An antibody Fv against a bacterial JAB domain-containing protein

The surface that this antibody Fv covers on its target, a bacterial JAB domain-containing protein, consists of a helix and the strands and loops beside it. It offers nonpolar side chains, positive charges and exposed backbone.

Target sequence: MKLSKKIKDAIIKHRDACLPRECCGLIVGSMYVPCDNIASEGFELCPKSYVQAARQGAIRAVVHSHPDGDCMPSDMDRAQMRLHGVPWVIVGQNGDFGVYGAGGEND

Starting Fv: VH: EVQLVQSGAEVKKPGSSVKVSCKASGYTFTRALIHWVRQAPGQGLEWIGEILPLFDAANYNQKFKDRATLTVDKSTSTAYMELSSLRSEDTAVYYCAREGFYDDGGSGMDIWGQGTLVTVSS VL: DIQMTQSPSSVSASVGDRVTITCKASQGIGNYLAWYQQKPGKSPKLLIYAAGNLASGVPSRFSDSGSGTDFTLTISSLQPEDFATYFCQQSGGDVLTFGGGTKVEIK

The predicted pose of the binder on its target:
Amino acid sequence: MKLSKKIKDAIIKHRDACLPRECCGLIVGSMYVPCDNIASEGFELCPKSYVQAARQGAIRAVVHSHPDGDCMPSDMDRAQMRLHGVPWVIVGQNGDFGVYGAGGEND
Amino acid sequence: EVQLVQSGAEVKKPGSSVKVSCKASGYTFTRALIHWVRQAPGQGLEWIGEILPLFDAANYNQKFKDRATLTVDKSTSTAYMELSSLRSEDTAVYYCAREGFYDDGGSGMDIWGQGTLVTVSS
Amino acid sequence: DIQMTQSPSSVSASVGDRVTITCKASQGIGNYLAWYQQKPGKSPKLLIYAAGNLASGVPSRFSDSGSGTDFTLTISSLQPEDFATYFCQQSGGDVLTFGGGTKVEIK
Repeated sequence: MKLSKKIKDAIIKHRDACLPRECCGLIVGSMYVPCDNIASEGFELCPKSYVQAARQGAIRAVVHSHPDGDCMPSDMDRAQMRLHGVPWVIVGQNGDFGVYGAGGEND
Repeated sequence: EVQLVQSGAEVKKPGSSVKVSCKASGYTFTRALIHWVRQAPGQGLEWIGEILPLFDAANYNQKFKDRATLTVDKSTSTAYMELSSLRSEDTAVYYCAREGFYDDGGSGMDIWGQGTLVTVSS
Repeated sequence: DIQMTQSPSSVSASVGDRVTITCKASQGIGNYLAWYQQKPGKSPKLLIYAAGNLASGVPSRFSDSGSGTDFTLTISSLQPEDFATYFCQQSGGDVLTFGGGTKVEIK
């Protein structure tokens, strides 16, 4: 899965707006849809936010940020990736992106 | 090819519950919303709620919030709608429907189940 | 909730006629409007999504116009298979709502 410049720019804008907290959101169709993080630490998508995002098309990937770290997944991130079986995108503090997960667009 | 197949018709007494199933095939079940919509005889369409199977996340029409429960079984690609405390006005055809896979940001239910008639009578 | 006022409730028409159906939203819904066709004993069939987008396999005699609050479905030349009930549906609000329907009958 390759991220467009438009999607990358939208993710970085959202990350910056959420600092110092993690941002989270979804890639839906050809766009990034920002969602609300309801966790006090880490991230947890607001159910209403991701249901509303899914009204706009197919979920392509889950996105969250590491505002204080690199784009490598934690053990908790890897567990979430395995549990849901969907591509995952992490943006690090330096603006680098990691793309992870099962199958992606070829499913 | 892409299909939503629902469980058969049911006859229920007032005060009981009904659980309608909706089995999906021909697409990736977890990545698309499933909506539930009902239609009373000779009437229009009424939205009950929606569920995103990926996160097991449901959103309800406030009218049904206290009585409706939407669930999924990812292993069988099946969505369920349960309606409790049934009354005669709940007599309707209940549909499941999939939100379409739109590349450019769409909205509309592109595949519908065949419908399940639920009759509530004493 | 956003109310959808659909008119007329019914229309008698002949094959070849131009048929126009309107829906009015009680508040702005952008282009988040879909149109459905329903024949007796059948489930609804999507005709148009996100206002202006013809669903796959739907004939070009179906079109719509409008945005915001006022929307119109047009059948440019009615065919025998078009005698059905038509519904609009908005997804701009939290609760999805449908118009009351328009029954298109043989004159």

All structures here are computed, and every verdict on binding comes from a prediction about the interface, not from a measurement. Numbering is sequential along each chain rather than by an antibody scheme. Binder residues are marked VH or VL, and unmarked residues belong to the target.

At the start, CDR-H2 covers a largely nonpolar patch that includes Tyr50, Ile59, Val62 and His84. On the helix, Arg55 forms a salt bridge with VH Glu50, and Lys48 with VL Asp94, while CDR-H1 and CDR-H3 hydrogen-bond to the target backbone. Each mutant is made from, and compared with, the best design so far, called the incumbent.

VH Arg31→Trp + VH Phe55→Leu is predicted to weaken binding greatly. The tryptophan in CDR-H1 keeps the backbone hydrogen bond with Ile59 and spreads across Ile59, Arg60 and Val86. The leucine in CDR-H2 still meets Tyr50 and His84 but falls short of Leu45 and Val62, and neighbouring VH Leu54 loses its hydrogen bond to His84. Poorer filling of the patch is a plausible cause, although the edits cannot be separated.

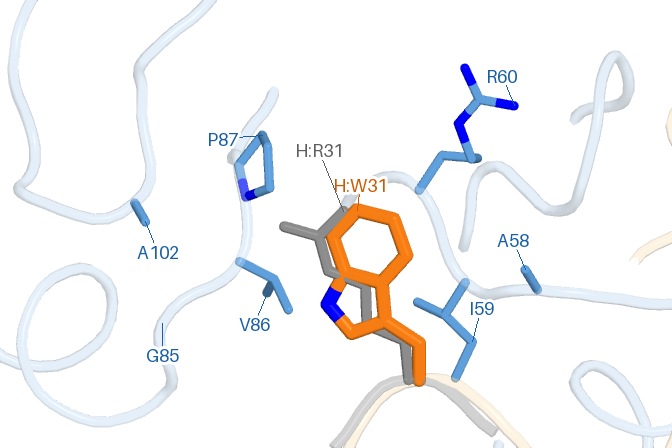
VH Arg31→Trp, with the old side chain gray, the new one orange and target residues, including Ile59, Arg60 and Val86, blue. The close-ups each come from a single predicted structure, whose polar contacts are dashed; the discussion ignores those that don't recur across predictions.

VH Ala57→Leu outperforms the incumbent in silico. Alanine at this CDR-H2 position reaches only Pro47, whereas leucine also lies against Leu45 and Tyr50. The longer side chain probably buries more of the nonpolar patch. This mutant becomes the incumbent.

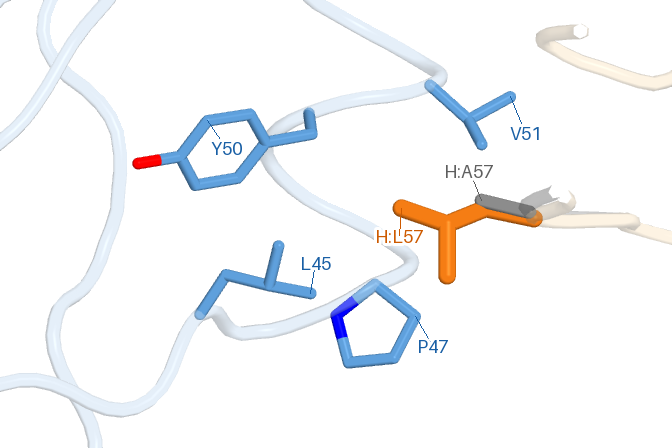
VH Ala57→Leu beside target Leu45, Pro47, Tyr50 and Val51.

The mutant VH Ser107→Trp is expected to be a weaker binder. The CDR-H3 serine only grazes Arg55, and tryptophan does no more than graze Arg55 and Gln56, although VH Arg31 gains packing against Ile59. The large ring seems to add bulk without finding a surface to cover.

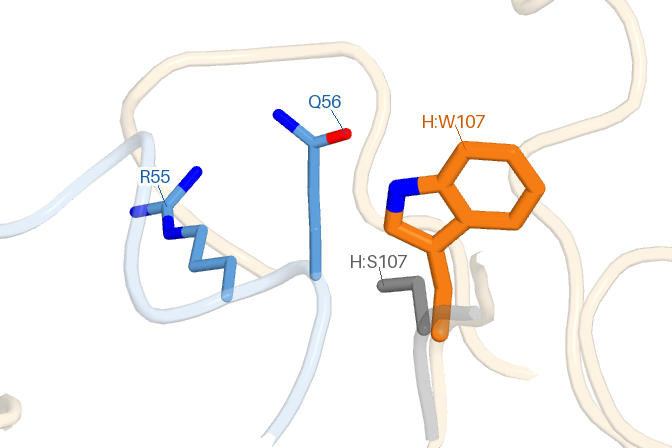
VH Ser107→Trp with target Arg55 and Gln56.

VH Gly106→Asn, also in CDR-H3, underperforms in silico. Glycine's backbone hydrogen bond with Gln56 gives way to glancing contact with Arg55, Gln56 and Gly57. The VH Arg31 side chain also trades a hydrogen bond to the Ile59 backbone for packing. Glycine may permit a close approach that a side chain obstructs.

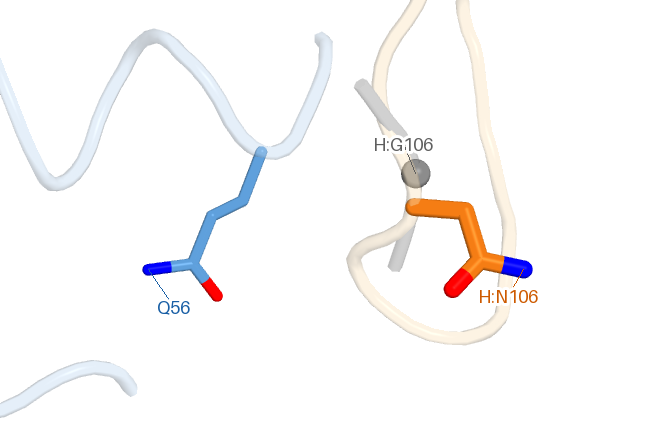
VH Gly106→Asn with target Gln56.

VH Asn59→Gly + VL Ser91→Thr is predicted to strengthen binding. The CDR-H2 glycine gives up asparagine's faint contact with Val51 and Arg55, and the CDR-L3 threonine, like serine, only brushes Arg55. Elsewhere, VH Ser107 gains a hydrogen bond to the Arg55 backbone. The benefit may therefore be indirect, through a settling of the loops, and neither edit can be credited alone. Both pass into the new incumbent.

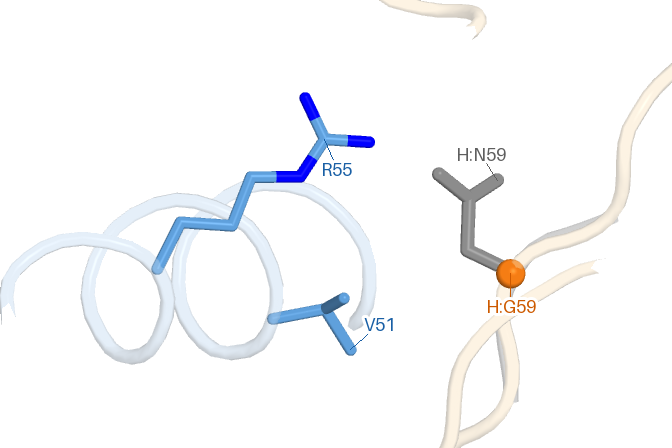
VH Asn59→Gly near target Val51 and Arg55.

VH Phe55→Gln + VH Asp104→Ser underperforms by a wide margin in silico. In the incumbent, the phenylalanine rests against Tyr50, Val62 and His84, while the CDR-H3 aspartate skims Ser30 and Met31. The mutant cannot be placed reliably on the target, so its contacts are unknown. A polar amide would plausibly suit the nonpolar patch poorly.

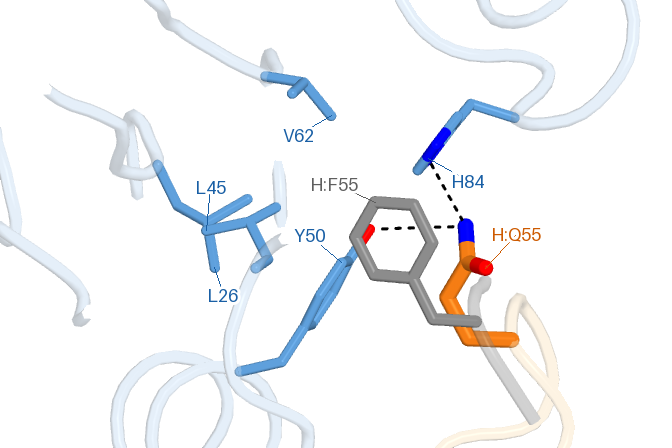
VH Phe55→Gln with target Leu26, Leu45, Tyr50, Val62 and His84.

VH Glu99→Thr is predicted to be tolerated, leaving binding about the same. Either side chain lies against Arg55, which suggests that this CDR-H3 position supplies packing and that its charge matters little. The incumbent keeps its glutamate.

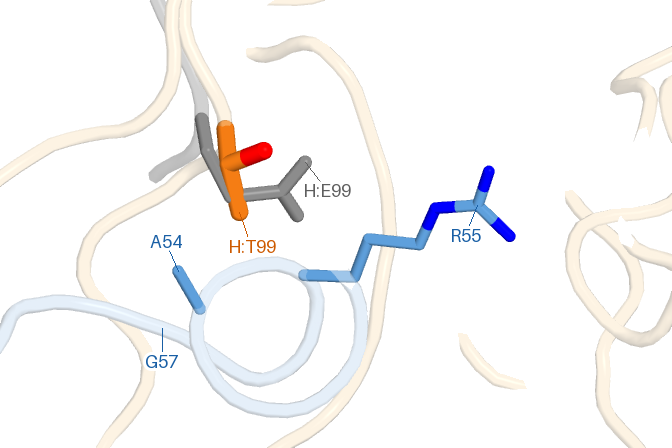
VH Glu99→Thr near target Ala54, Arg55 and Gly57.

With VL Gly52→Ser + VL Asp94→Leu, the Fv is expected to be a much weaker binder. The CDR-L2 position makes no lasting target contact before or after. In CDR-L3, leucine keeps the backbone hydrogen bond to Arg55, but merely leans on Lys48 where aspartate forms a salt bridge, and the hydrogen bond to Gln52 disappears. Loss of the carboxylate is the likelier cause.

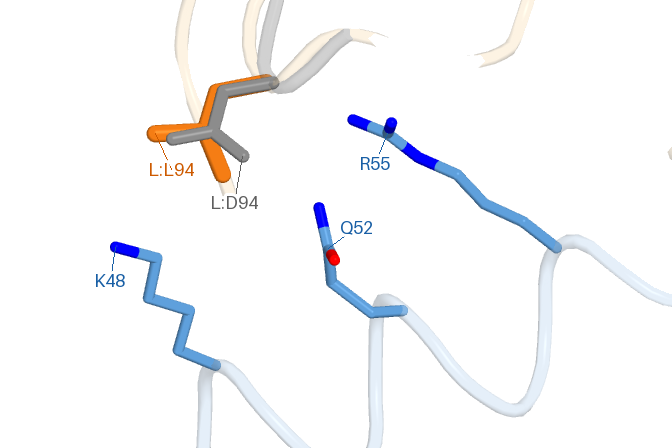
VL Asp94→Leu beside target Lys48, Gln52 and Arg55.

VH Leu33→Val + VH Phe55→Leu is predicted to be severely damaging. Both edits shrink packing residues, one in CDR-H1 against Ala54 and Arg55, the other against Tyr50, Val62 and His84. No dependable arrangement of the complex emerges, so looser packing is only a conjecture.

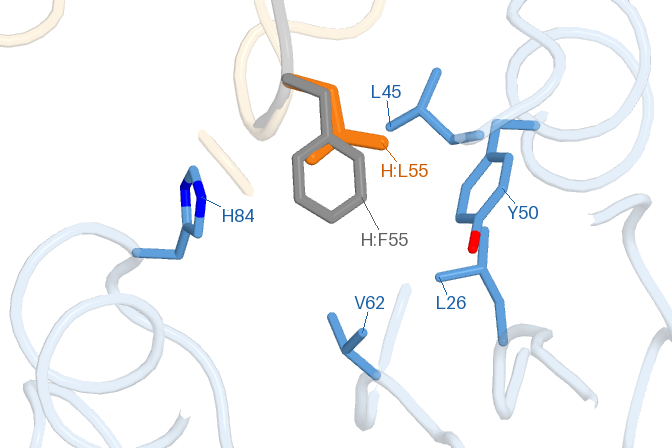
VH Phe55→Leu, with the mutant laid onto the incumbent's pose, near target Tyr50, Val62 and His84.

VH Leu57→His + VL Asp94→Gln is predicted to weaken binding. Histidine keeps Pro47 and Tyr50 but exchanges Leu45 for Val51, and VH Phe55 loses contact with Val62. Glutamine retains the backbone hydrogen bond to Arg55 but neither the Lys48 salt bridge nor the bond to Gln52. Altered packing, lost charge or both could be responsible.

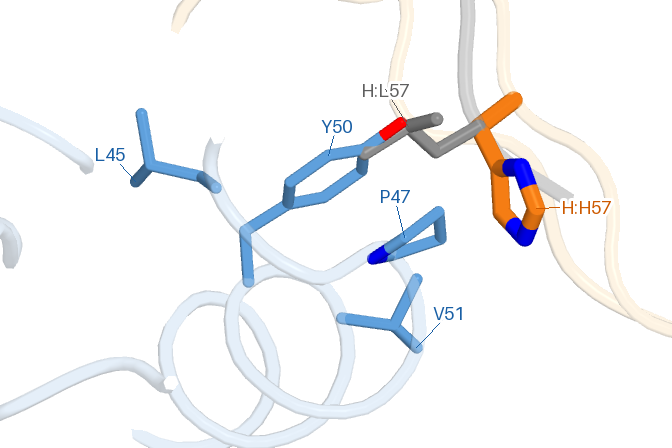
VH Leu57→His beside target Leu45, Pro47, Tyr50 and Val51.

In silico, VL Gly93→Leu underperforms the incumbent. The glycine backbone hydrogen-bonds to Arg55, whereas leucine makes only marginal contact there, and adjacent VL Asp94 loses its bond to Gln52. The added side chain probably displaces this part of CDR-L3.

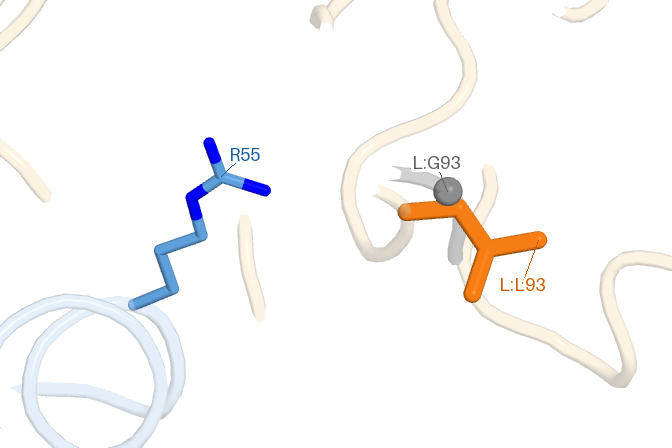
VL Gly93→Leu with target Arg55.

VH Arg31→Ser + VH Gly100→Ala is expected to give a far weaker binder. Arginine bonds to the Ile59 backbone through both main chain and side chain and rests on Val86, while serine scarcely reaches Ile59. The CDR-H3 alanine loses glycine's light contact with Gly57 and Ala58. VH Glu99 also leaves Arg55, and VH Asp103 loses its hydrogen bonds to Ser30, suggesting that one or both edits shift CDR-H3.

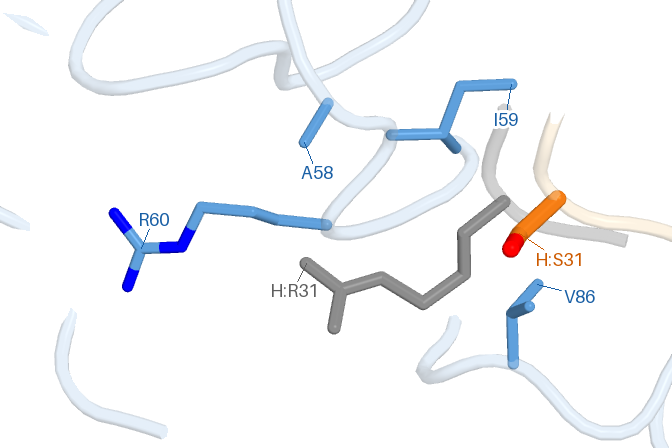
VH Arg31→Ser near target Ala58, Ile59, Arg60 and Val86.

VH Gly106→Lys is predicted to be damaging. As with asparagine, the backbone hydrogen bond with Gln56 dwindles to slight contact, and here the backbone pairing of VH Asp103 with Ser30 goes too. That such different side chains break the same bond points to a need for glycine's small size or flexibility.

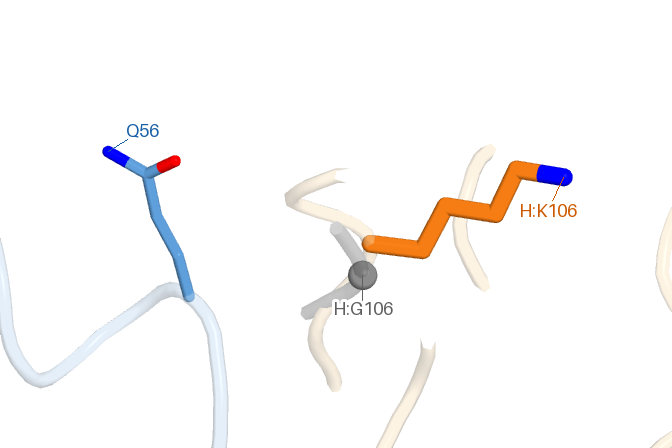
VH Gly106→Lys with target Gln56.

VL Asp94→Tyr is predicted to weaken binding sharply. Aspartate's links to Lys48, Gln52 and Arg55 all vanish, and tyrosine finds no stable contact in their place. VH Leu57 also parts from Leu45, and VH Gly106 loses its bond with Gln56. This single edit isolates the position's importance, though the ring's bulk may add to the cost of the missing charge.

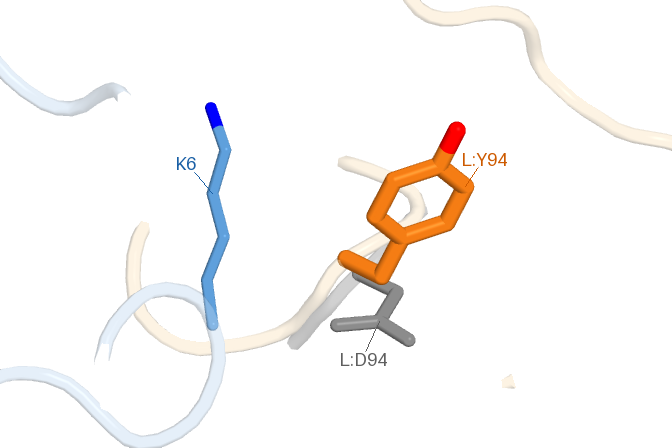
VL Asp94→Tyr, with the incumbent laid onto the mutant's pose, and target Lys6.

VH Phe55→Leu + VH Tyr102→Gln underperforms heavily in silico. Leucine again keeps Tyr50 and His84 but loses Val62, and the CDR-H3 glutamine retains tyrosine's faint contacts except that with Ala58. Packing loosens across CDR-H2, as VH Leu52 loses it with Tyr50, VH Leu54 with His84 and VH Leu57 with Leu45. New packing of VH Leu33 against Val51 and VL Asp94 against Lys48 does not compensate. The phenylalanine may brace the whole loop, although it is never edited alone.

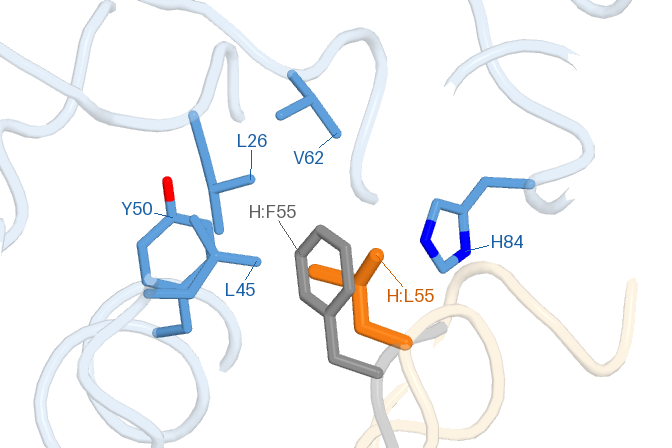
VH Phe55→Leu with target Leu26, Leu45, Tyr50, Val62 and His84.

The best design overall carries VH Ala57→Leu + VH Asn59→Gly + VL Ser91→Thr. It outperforms the starting Fv in silico, and its interface is predicted with moderate confidence.

Final Fv: VH: EVQLVQSGAEVKKPGSSVKVSCKASGYTFTRALIHWVRQAPGQGLEWIGEILPLFDLAGYNQKFKDRATLTVDKSTSTAYMELSSLRSEDTAVYYCAREGFYDDGGSGMDIWGQGTLVTVSS VL: DIQMTQSPSSVSASVGDRVTITCKASQGIGNYLAWYQQKPGKSPKLLIYAAGNLASGVPSRFSDSGSGTDFTLTISSLQPEDFATYFCQQTGGDVLTFGGGTKVEIK

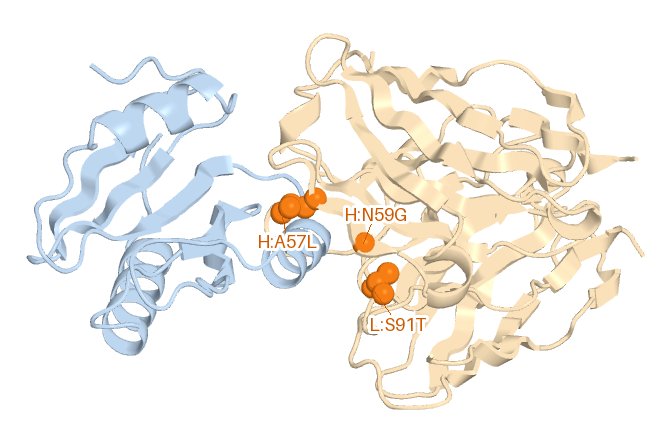
The whole final complex, with the target pale blue, the binder pale orange and the side chains that differ from the start as orange spheres.

The predictions favor a binder that fills the target's nonpolar patch from CDR-H2, with leucine at VH 57 and, apparently, an aromatic ring at VH 55, alongside the unvaried VH Leu52 and VH Leu54. On the helix, they favor aspartate at VL 94, facing Lys48 and Gln52. Arg55 stays enclosed by the VH Glu50 salt bridge, hydrogen bonds and packing, with either glutamate or threonine serving at VH 99. Glycine at VH 59 and threonine at VL 91 are favored as a pair.

Where the binder's backbone makes the hydrogen bonds, the predictions favor keeping glycine at VH 106 and VL 93, and probably arginine at VH 31. They argue against adding side chains to those glycines, placing a bulky ring at VH 107, removing the charge at VL 94, or putting smaller or more polar residues into the nonpolar patch.